Student: A loop phenylalanine on this Phascolarctobacterium phage protein touches three side chains of the starting nanobody. The target sequence is MAGLAKEFEQLGCWESATEEENIVIYGMDFEDEKVFIVFTDDMGKTPVDAKASLVAACYSEDDCFYWGKELENFAAWQHMCNEYKPGSSALLHALEVYELPKNKTK

The nanobody, numbered sequentially rather than by an antibody scheme, is QVQLAESGGGLVQPGGSLRLSCSASGGLDGIYEVGWYRQAPGKQRELVASIDLIFPSNTNYADSVKGRFTISRDNVEKRVYLEMNNLKPEDTAVYYCNARRLSDDYWGQGTQVTVSS

Predicted complex (target, then binder):
């Protein structure tokens, strides 16, 4: 899948295959908080459409799911990465408090 | 508005086996974690096992069930299973399926497991 791979890489995200065939995910480590974020579309699959909803799912280093957050689209993630350093506590906090724009929550 | 349905509970002798099943309305798409919890009379609800649906090799078990219980996911049937082997009277409880989607938790209504002679 060529979709958004370069775009995620340019923002400092890693790429990983999953156990499910043809599903690739992207992620970012937050070392100080001992968590990582995984990015999927709203079905838990590879994000390939920059205009579609993007889910950020937070996991502990011990592989426990903590929370998930729906981002409006890839641009919302990109904007956060323009405001805060990749992997920083500030970026993780921005994700954790993110709210969808009023007219997009459906 | 995920609705969960458990099945597979029942009465079994010590040393016996049961397999619990959990399904979700609309399937498992968008669900990130499924867990099995149990609650015996007079006790607090406790985690028994959990599985991550993005990384299904990533499982967690209560110490009291390690080596006897196995949690797994079937991608074709869109179900999560708890295989319970070598059951003991102390495993008697109502077993609940929990699914986590974004910031939301969903719970099933529970299925009774009774281990008795």
């Amino acid at each position: 899948m060529a979709g958004l791979a370069k775009e995620f890489e340019q923002l400092g995200c890693w790429e990983s295959a999953t156990e499910e065939e043809n599903i690739v995910i992207y992620g970012m480590d937050f070392e100080d908080e001992k968590v990582f974020i995984v990015f999927t579309d709203d079905m838990g699959k590879t994000p390939v459409d920059a205009k579609a909803s993007l889910v950020a799912a937070c996991y502990s280093e011990d592989d426990c799911f903590y929370w998930g957050k729906e981002l409006e689209n890839f641009a919302a993630w990109q904007h956060m990465c323009n405001e805060y350093k990749p992997g920083s506590s500030a970026l993780l906090h921005a994700l954790e408090v993110y709210e969808l724009p009023k007219n997009k929550t459906k | 508005q995920v609705q969960l349905a458990e099945s597979g509970g029942g009465l079994v002798q010590p040393g016996g086996s049961l397999r619990l099943s959990c399904s979700a309305s609309g399937g498992l798409d968008g669900i990130y974690e499924v867990g099995w919890y149990r609650q015996a009379p007079g006790k607090q609800r406790e985690l028994v096992a959990s599985i991550d649906l993005i990384f299904p090799s990533n499982t967690n078990y209560a110490d009291s069930v390690k080596g006897r219980f196995t949690i797994s996911r079937d991608n074709v049937e869109k179900r999560v299973y708890l295989e319970m082997n070598n059951l003991k009277p102390e495993d008697t409880a109502v077993y609940y399926c929990n699914a986590r989607r974004l910031s939301d938790d969903y719970w099933g209504q529970g299925t009774q497991v009774t281990v008795s002679s």

Tutor: That is the target's Phe65, which meets the binder's Tyr32, Glu33 and Arg100. All structures and binding effects here are computed, and none is measured.

Student: The first round mutates the binder's Phe55 to Leu, in CDR2. The ring rests on target Ile25, Phe36 and Val38. Would dropping this variant mean missing a better binder?

Tutor: No, predicted binding is about the same. Leucine keeps target Phe36 and trades the other two for Tyr59 and Asp63, while binder Ile54 reaches target Gly44. Another sizeable hydrophobe apparently serves.

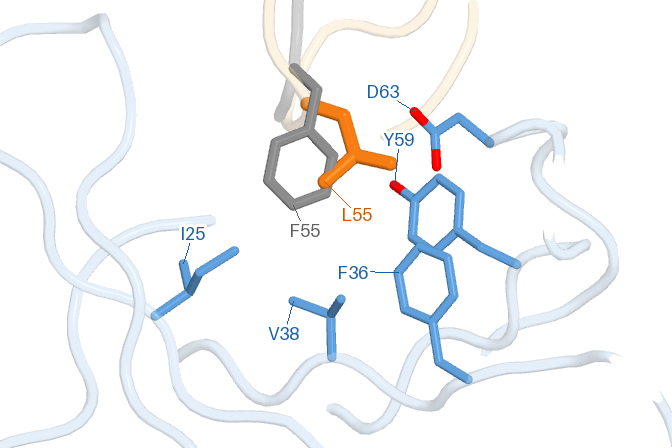
Phe55 to Leu near target Ile25, Phe36 and Val38, with the old side chain gray, the new one orange and target residues blue. Here and below, any dashes link polar atoms that lie close in one sampled model; the text follows the consensus of the predictions, so the two can differ.

Student: With Phe55 to Gly, at that same patch, is binding tighter or looser?

Tutor: Far looser, by prediction, with no reliable pose. Glycine presumably leaves the hydrophobic patch uncovered and makes the loop floppier.

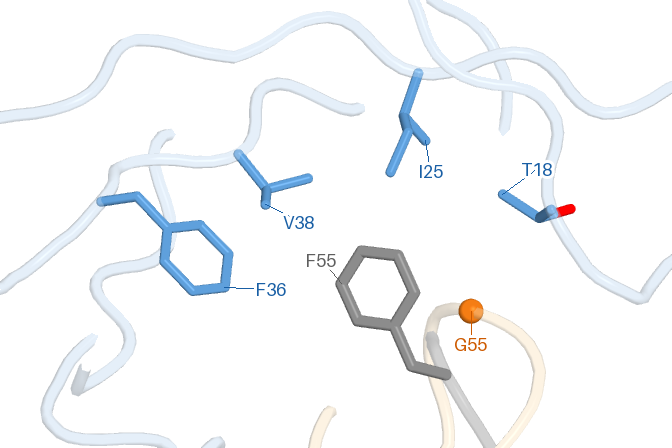
Phe55 to Gly, laid onto the earlier pose, near target Ile25, Phe36 and Val38.

Student: In CDR3, Ser103 hydrogen-bonds to the backbone of target Gly68. What happens with Ser103 to Thr?

Tutor: Binding likely goes down, and the pose becomes uncertain. Threonine keeps the hydroxyl, but its extra methyl may fit poorly against the target strand.

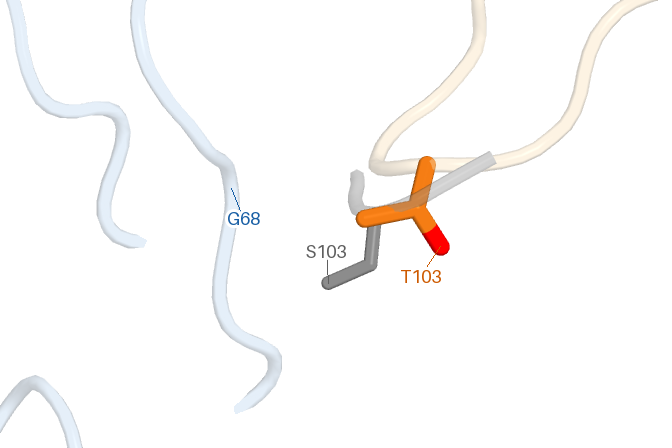
Ser103 to Thr beside target Gly68.

Student: Next come Tyr32 to Val, Ser57 to Lys and Arg100 to Phe. On the target, Tyr32 hydrogen-bonds to Thr40 and touches Val55, Ala57 and Phe65; Ser57 bonds to Glu19; Arg100 lies against Phe65 and bonds to its backbone and Tyr66's. Can I skip this combination?

Tutor: Yes, predicted binding declines, with no dependable pose. Losing several hydrogen-bonding groups may matter, but no single mutation can be blamed.

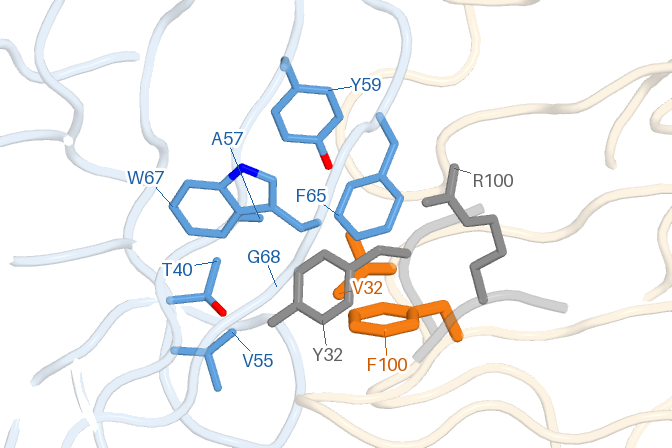
Tyr32 to Val and Arg100 to Phe near target Thr40, Val55 and Phe65.

Student: Take Leu28 to Phe, Asn58 to Leu and Arg100 to Ile. Leu28 has no steady partner, Asn58 touches target Asp63 and bonds to its backbone, and Arg100 grips target Phe65 and Tyr66. Tighter or looser?

Tutor: Neither, in the model. Phe28 stays uninvolved, while Leu58 and Ile100 still touch target Asp63 and Phe65 without the hydrogen bonds. Binder Leu102 also loses its backbone bond to target Gly68. Nonpolar contact may compensate.

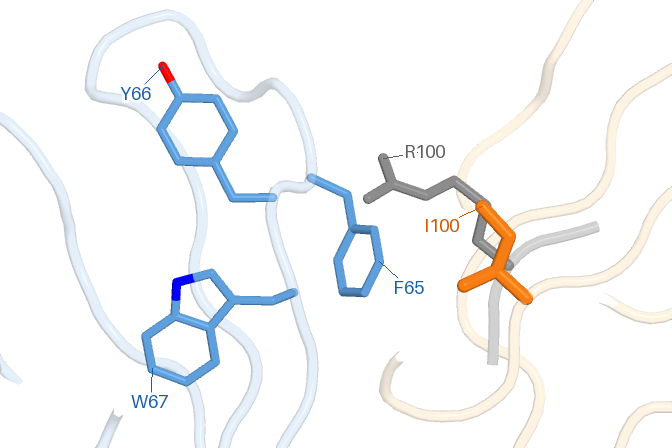
Arg100 to Ile near target Phe65 and Tyr66.

Student: What does Tyr32 to Trp do, in that CDR1 spot among target Thr40, Val55, Ala57 and Phe65?

Tutor: It likely weakens binding, and no trustworthy pose emerges. The double ring may be too bulky there.

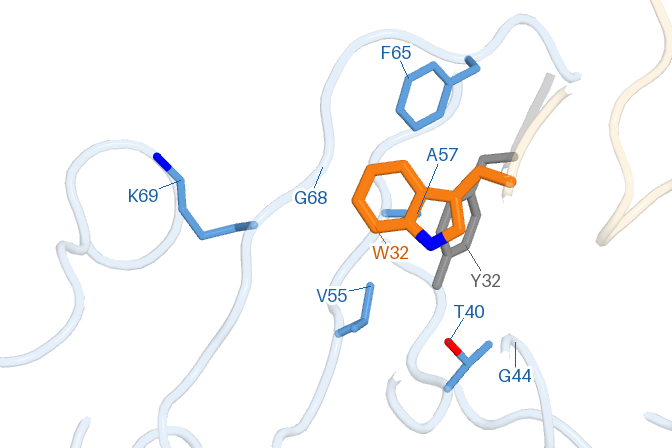
Tyr32 to Trp among target Thr40, Val55, Ala57 and Phe65.

Student: Gly30, also in CDR1, only grazes target Asp42, Met43 and Gly44. Would I miss anything by dropping Gly30 to Ile?

Tutor: No, binding is expected to decline, and the pose is unsettled. A branched side chain may crowd the target loop or forbid a bend that glycine allows.

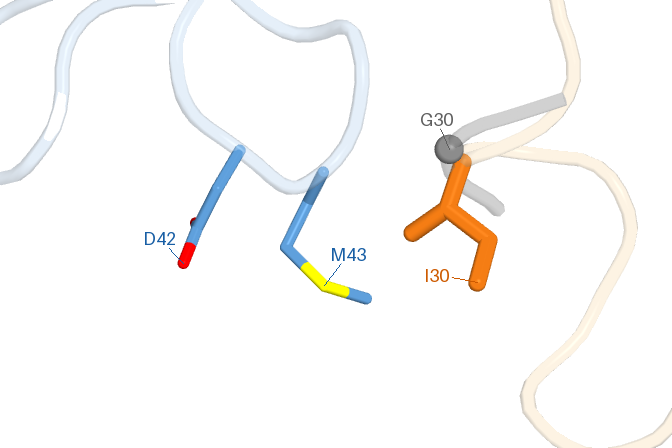
Gly30 to Ile beside target Asp42 and Met43.

Student: Does Asn58 to Ser, at the CDR2 contact with target Asp63 and its backbone, tighten or loosen binding?

Tutor: It is predicted to tighten it, so this becomes the current lead. Serine keeps both interactions. Binder Phe55 also reaches Asp63, though Ser57 loses its backbone bond to target Glu19. The shorter side chain may let the loop settle closer.

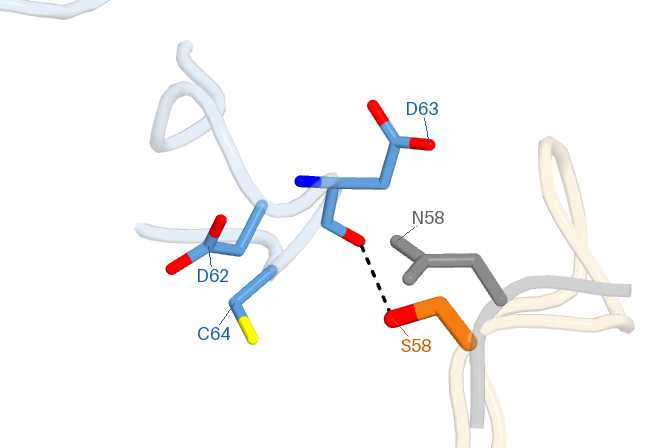
Asn58 to Ser near target Asp62, Asp63 and Cys64.

Student: In that lead, Leu102 of CDR3 touches target Val55, Gly68, Lys69 and Glu70. What follows from Leu102 to Ala?

Tutor: Binding likely goes up, and alanine is carried forward. It touches just Val55 and Gly68 and bonds to Gly68 backbone to backbone, while binder Ser103 loses its bond there. Less bulk may ease the backbones together.

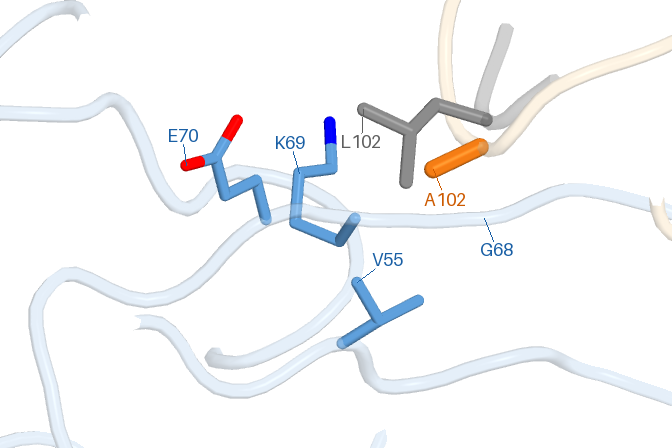
Leu102 to Ala near target Val55, Gly68, Lys69 and Glu70.

Student: Now Gly30 to Lys, Ser57 to Gly and Ala102 to Ser. In the current lead, these positions hydrogen-bond to target Met43, Glu19 and Gly68 respectively, the first and third through their backbones. Should I drop the trio?

Tutor: Yes, predicted binding falls sharply, with no credible pose. Replacing Gly30 is a suspect, given the isoleucine result, but the effects cannot be separated.

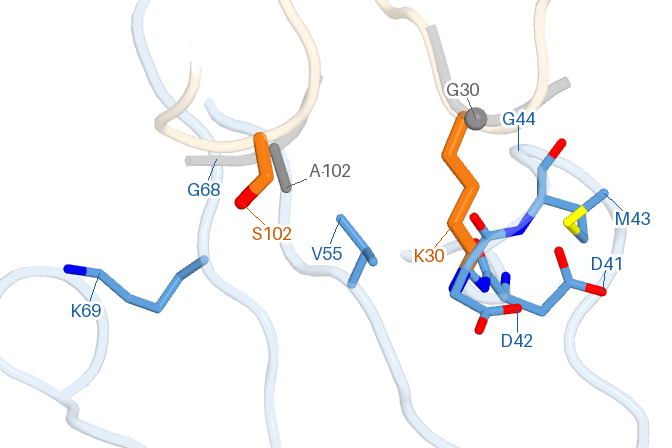
Gly30 to Lys and Ala102 to Ser, laid onto the earlier pose, near target Met43 and Gly68.

Student: Consider Tyr32 to Asn, Glu33 to Val and Leu53 to Met. Tyr32 still meets target Thr40, Val55, Ala57 and Phe65, Glu33 touches Phe65, and Leu53 has no steady partner. Tighter or looser than the current lead?

Tutor: Tighter, by prediction, and all three are kept. Asn32 and Val33 touch only Phe65, and Met53 makes no lasting contact. In CDR3, Ala102 shifts from target Val55 to Lys69 and Glu70, and Ser103 takes over the backbone bond to target Gly68. Valine may suit the aromatic ring better than a carboxylate does, but no mutation earns the credit alone.

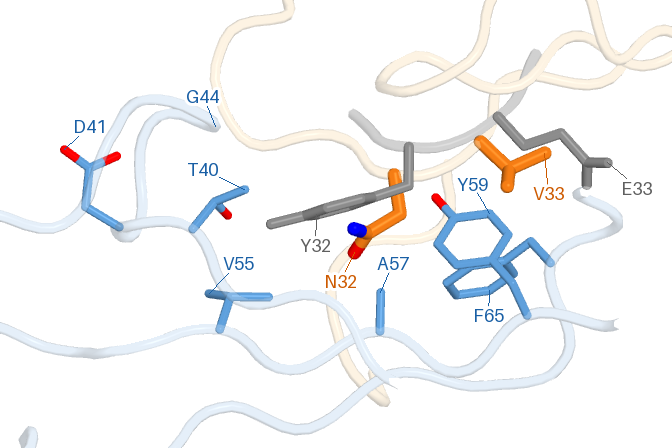
Tyr32 to Asn and Glu33 to Val near target Thr40, Tyr59 and Phe65.

Student: Arg100 now lies against target Phe65 and bonds to the backbone of Tyr66. What happens with Arg100 to Leu?

Tutor: Binding likely stays put, so the lead keeps arginine. Leucine retains Phe65, though the Tyr66 bond goes, as does binder Ser103's bond to target Gly68. Covering the ring seems to matter more than the charge.

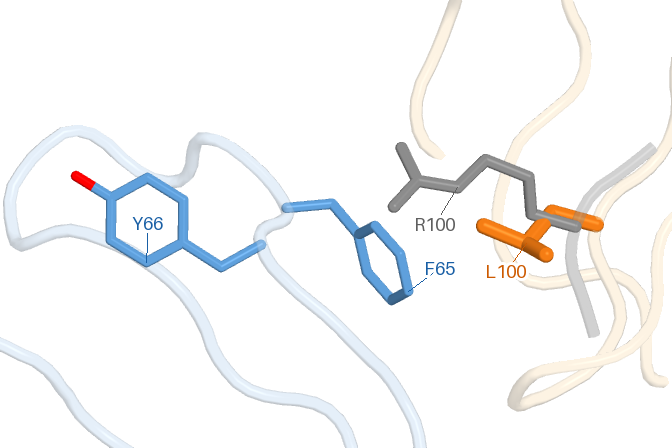
Arg100 to Leu beside target Phe65 and Tyr66.

Student: Ile54, in CDR2, leans on target Tyr59. Would dropping Ile54 to Ser cost me a better binder?

Tutor: No, modelled binding is far weaker and the pose doubtful. A small polar side chain probably cannot replace isoleucine's hydrophobic contact with that ring.

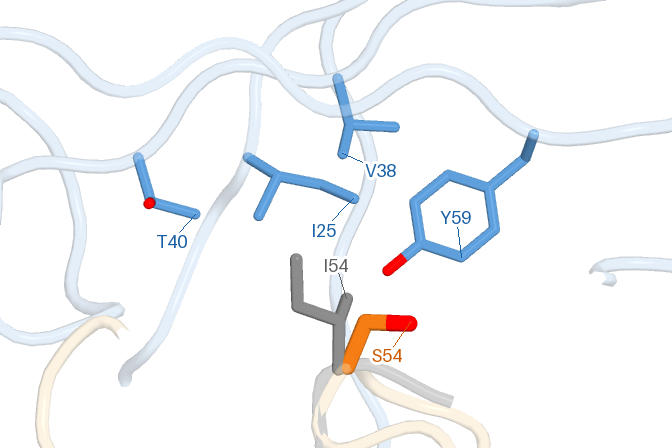
Ile54 to Ser, laid onto the earlier pose, near target Val38 and Tyr59.

Student: How about Gly30 to Leu, Arg100 to Tyr and Tyr106 to Ile? Gly30 shares a backbone bond with target Met43, Arg100 holds target Phe65 and Tyr66, and Tyr106 has no regular contact. Tighter or looser?

Tutor: Much looser, the prediction says. Leu30 touches Asp42 and Met43 without the backbone bond, Tyr100 keeps only Phe65, and Ile106 remains uninvolved. Binder Phe55 loses target Ile25, and Ser103 its bond to target Gly68. Crowding at position 30 is plausible again, though not isolated.

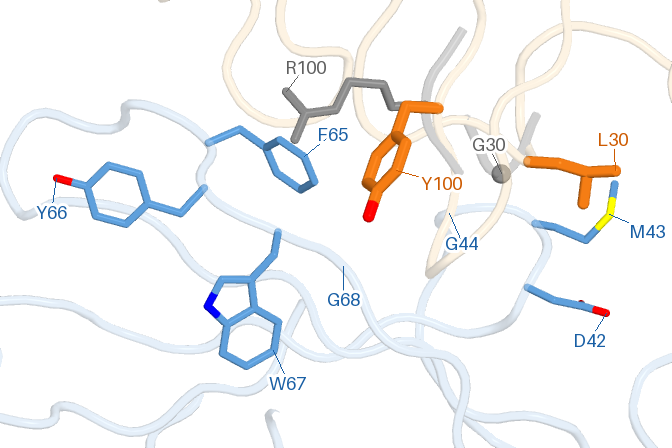
Gly30 to Leu and Arg100 to Tyr near target Asp42, Met43 and Phe65.

Student: Ser57 now just brushes target Glu19. What does Ser57 to Lys do by itself?

Tutor: Binding likely holds level, and serine stays. Lysine lies against Glu19 but shows no salt bridge, perhaps because water competes for both charges.

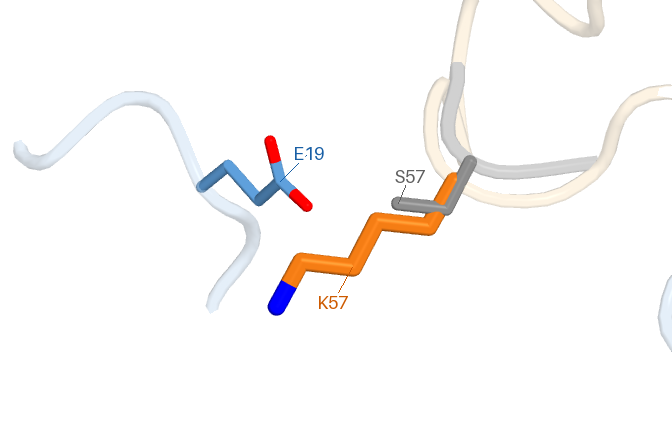
Ser57 to Lys beside target Glu19.

Student: Then come Asp29 to Gly, Asp52 to Glu and Phe55 to Leu. On the target, Asp29 touches Met43, Asp52 touches and hydrogen-bonds to Tyr59, and Phe55 spans Ile25, Phe36, Val38, Tyr59 and Asp63. Can I leave this set out?

Tutor: Yes, predicted binding declines. Gly29 hardly reaches the target, Leu55 loses Ile25 and Val38, and Glu52 moves to Cys64 and Phe65, bonding to the latter's backbone. Binder Asn32 picks up the Tyr59 bond, but Ser58 loses target Asp63 and Ala102 loses target Glu70. Leu55 alone was tolerated in the starting design, so the other two mutations may matter more.

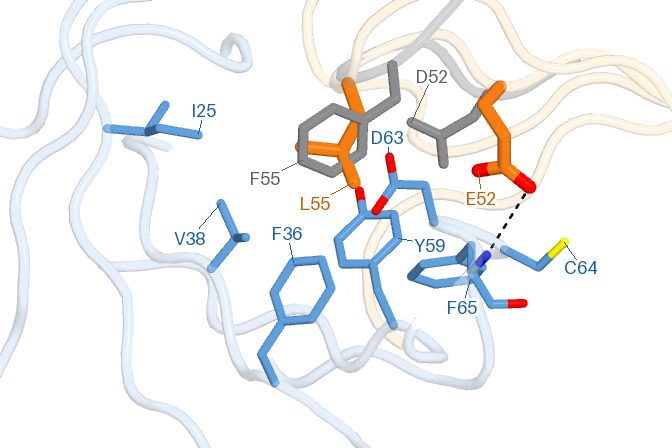
Asp52 to Glu and Phe55 to Leu near target Phe36, Tyr59 and Phe65.

Student: Which design is best overall?

Tutor: The one carrying Tyr32 to Asn, Glu33 to Val, Leu53 to Met, Asn58 to Ser and Leu102 to Ala. It is predicted to bind far better than the start, with a confidently modelled interface. Its sequence is QVQLAESGGGLVQPGGSLRLSCSASGGLDGINVVGWYRQAPGKQRELVASIDMIFPSSTNYADSVKGRFTISRDNVEKRVYLEMNNLKPEDTAVYYCNARRASDDYWGQGTQVTVSS

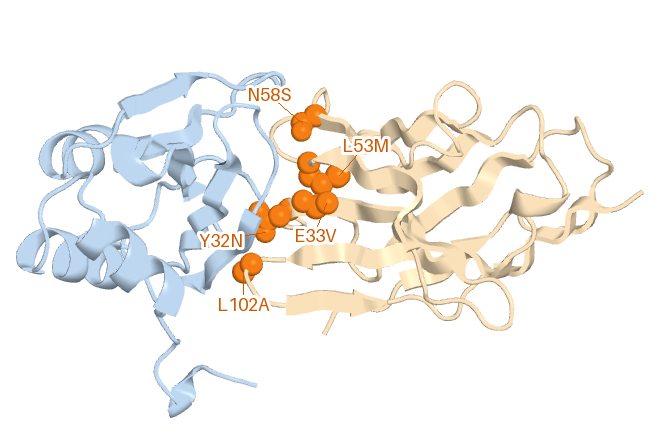
The final complex, with the target pale blue, the binder pale orange and side chains that differ from the start as orange spheres.

Student: So what does this target want?

Tutor: The predictions favor sizeable hydrophobes at binder positions 54 and 55, over target Tyr59 and the Ile25, Phe36 and Val38 patch, with Asp52 bonding to Tyr59. Target Phe65 is covered by Asn32, Val33 and either arginine or leucine at 100. Small residues suit the places near target backbone: Gly30 at Met43, Ser58 at Asp63, and Ala102 and Ser103 along the Gly68 strand. Binder Arg73 and Arg101 add salt bridges to target Glu20 and Glu70, though neither is tested by mutation. The predictions argue against bulk at 30, tryptophan at 32, threonine at 103, and cutting 54 or 55 down to serine or glycine.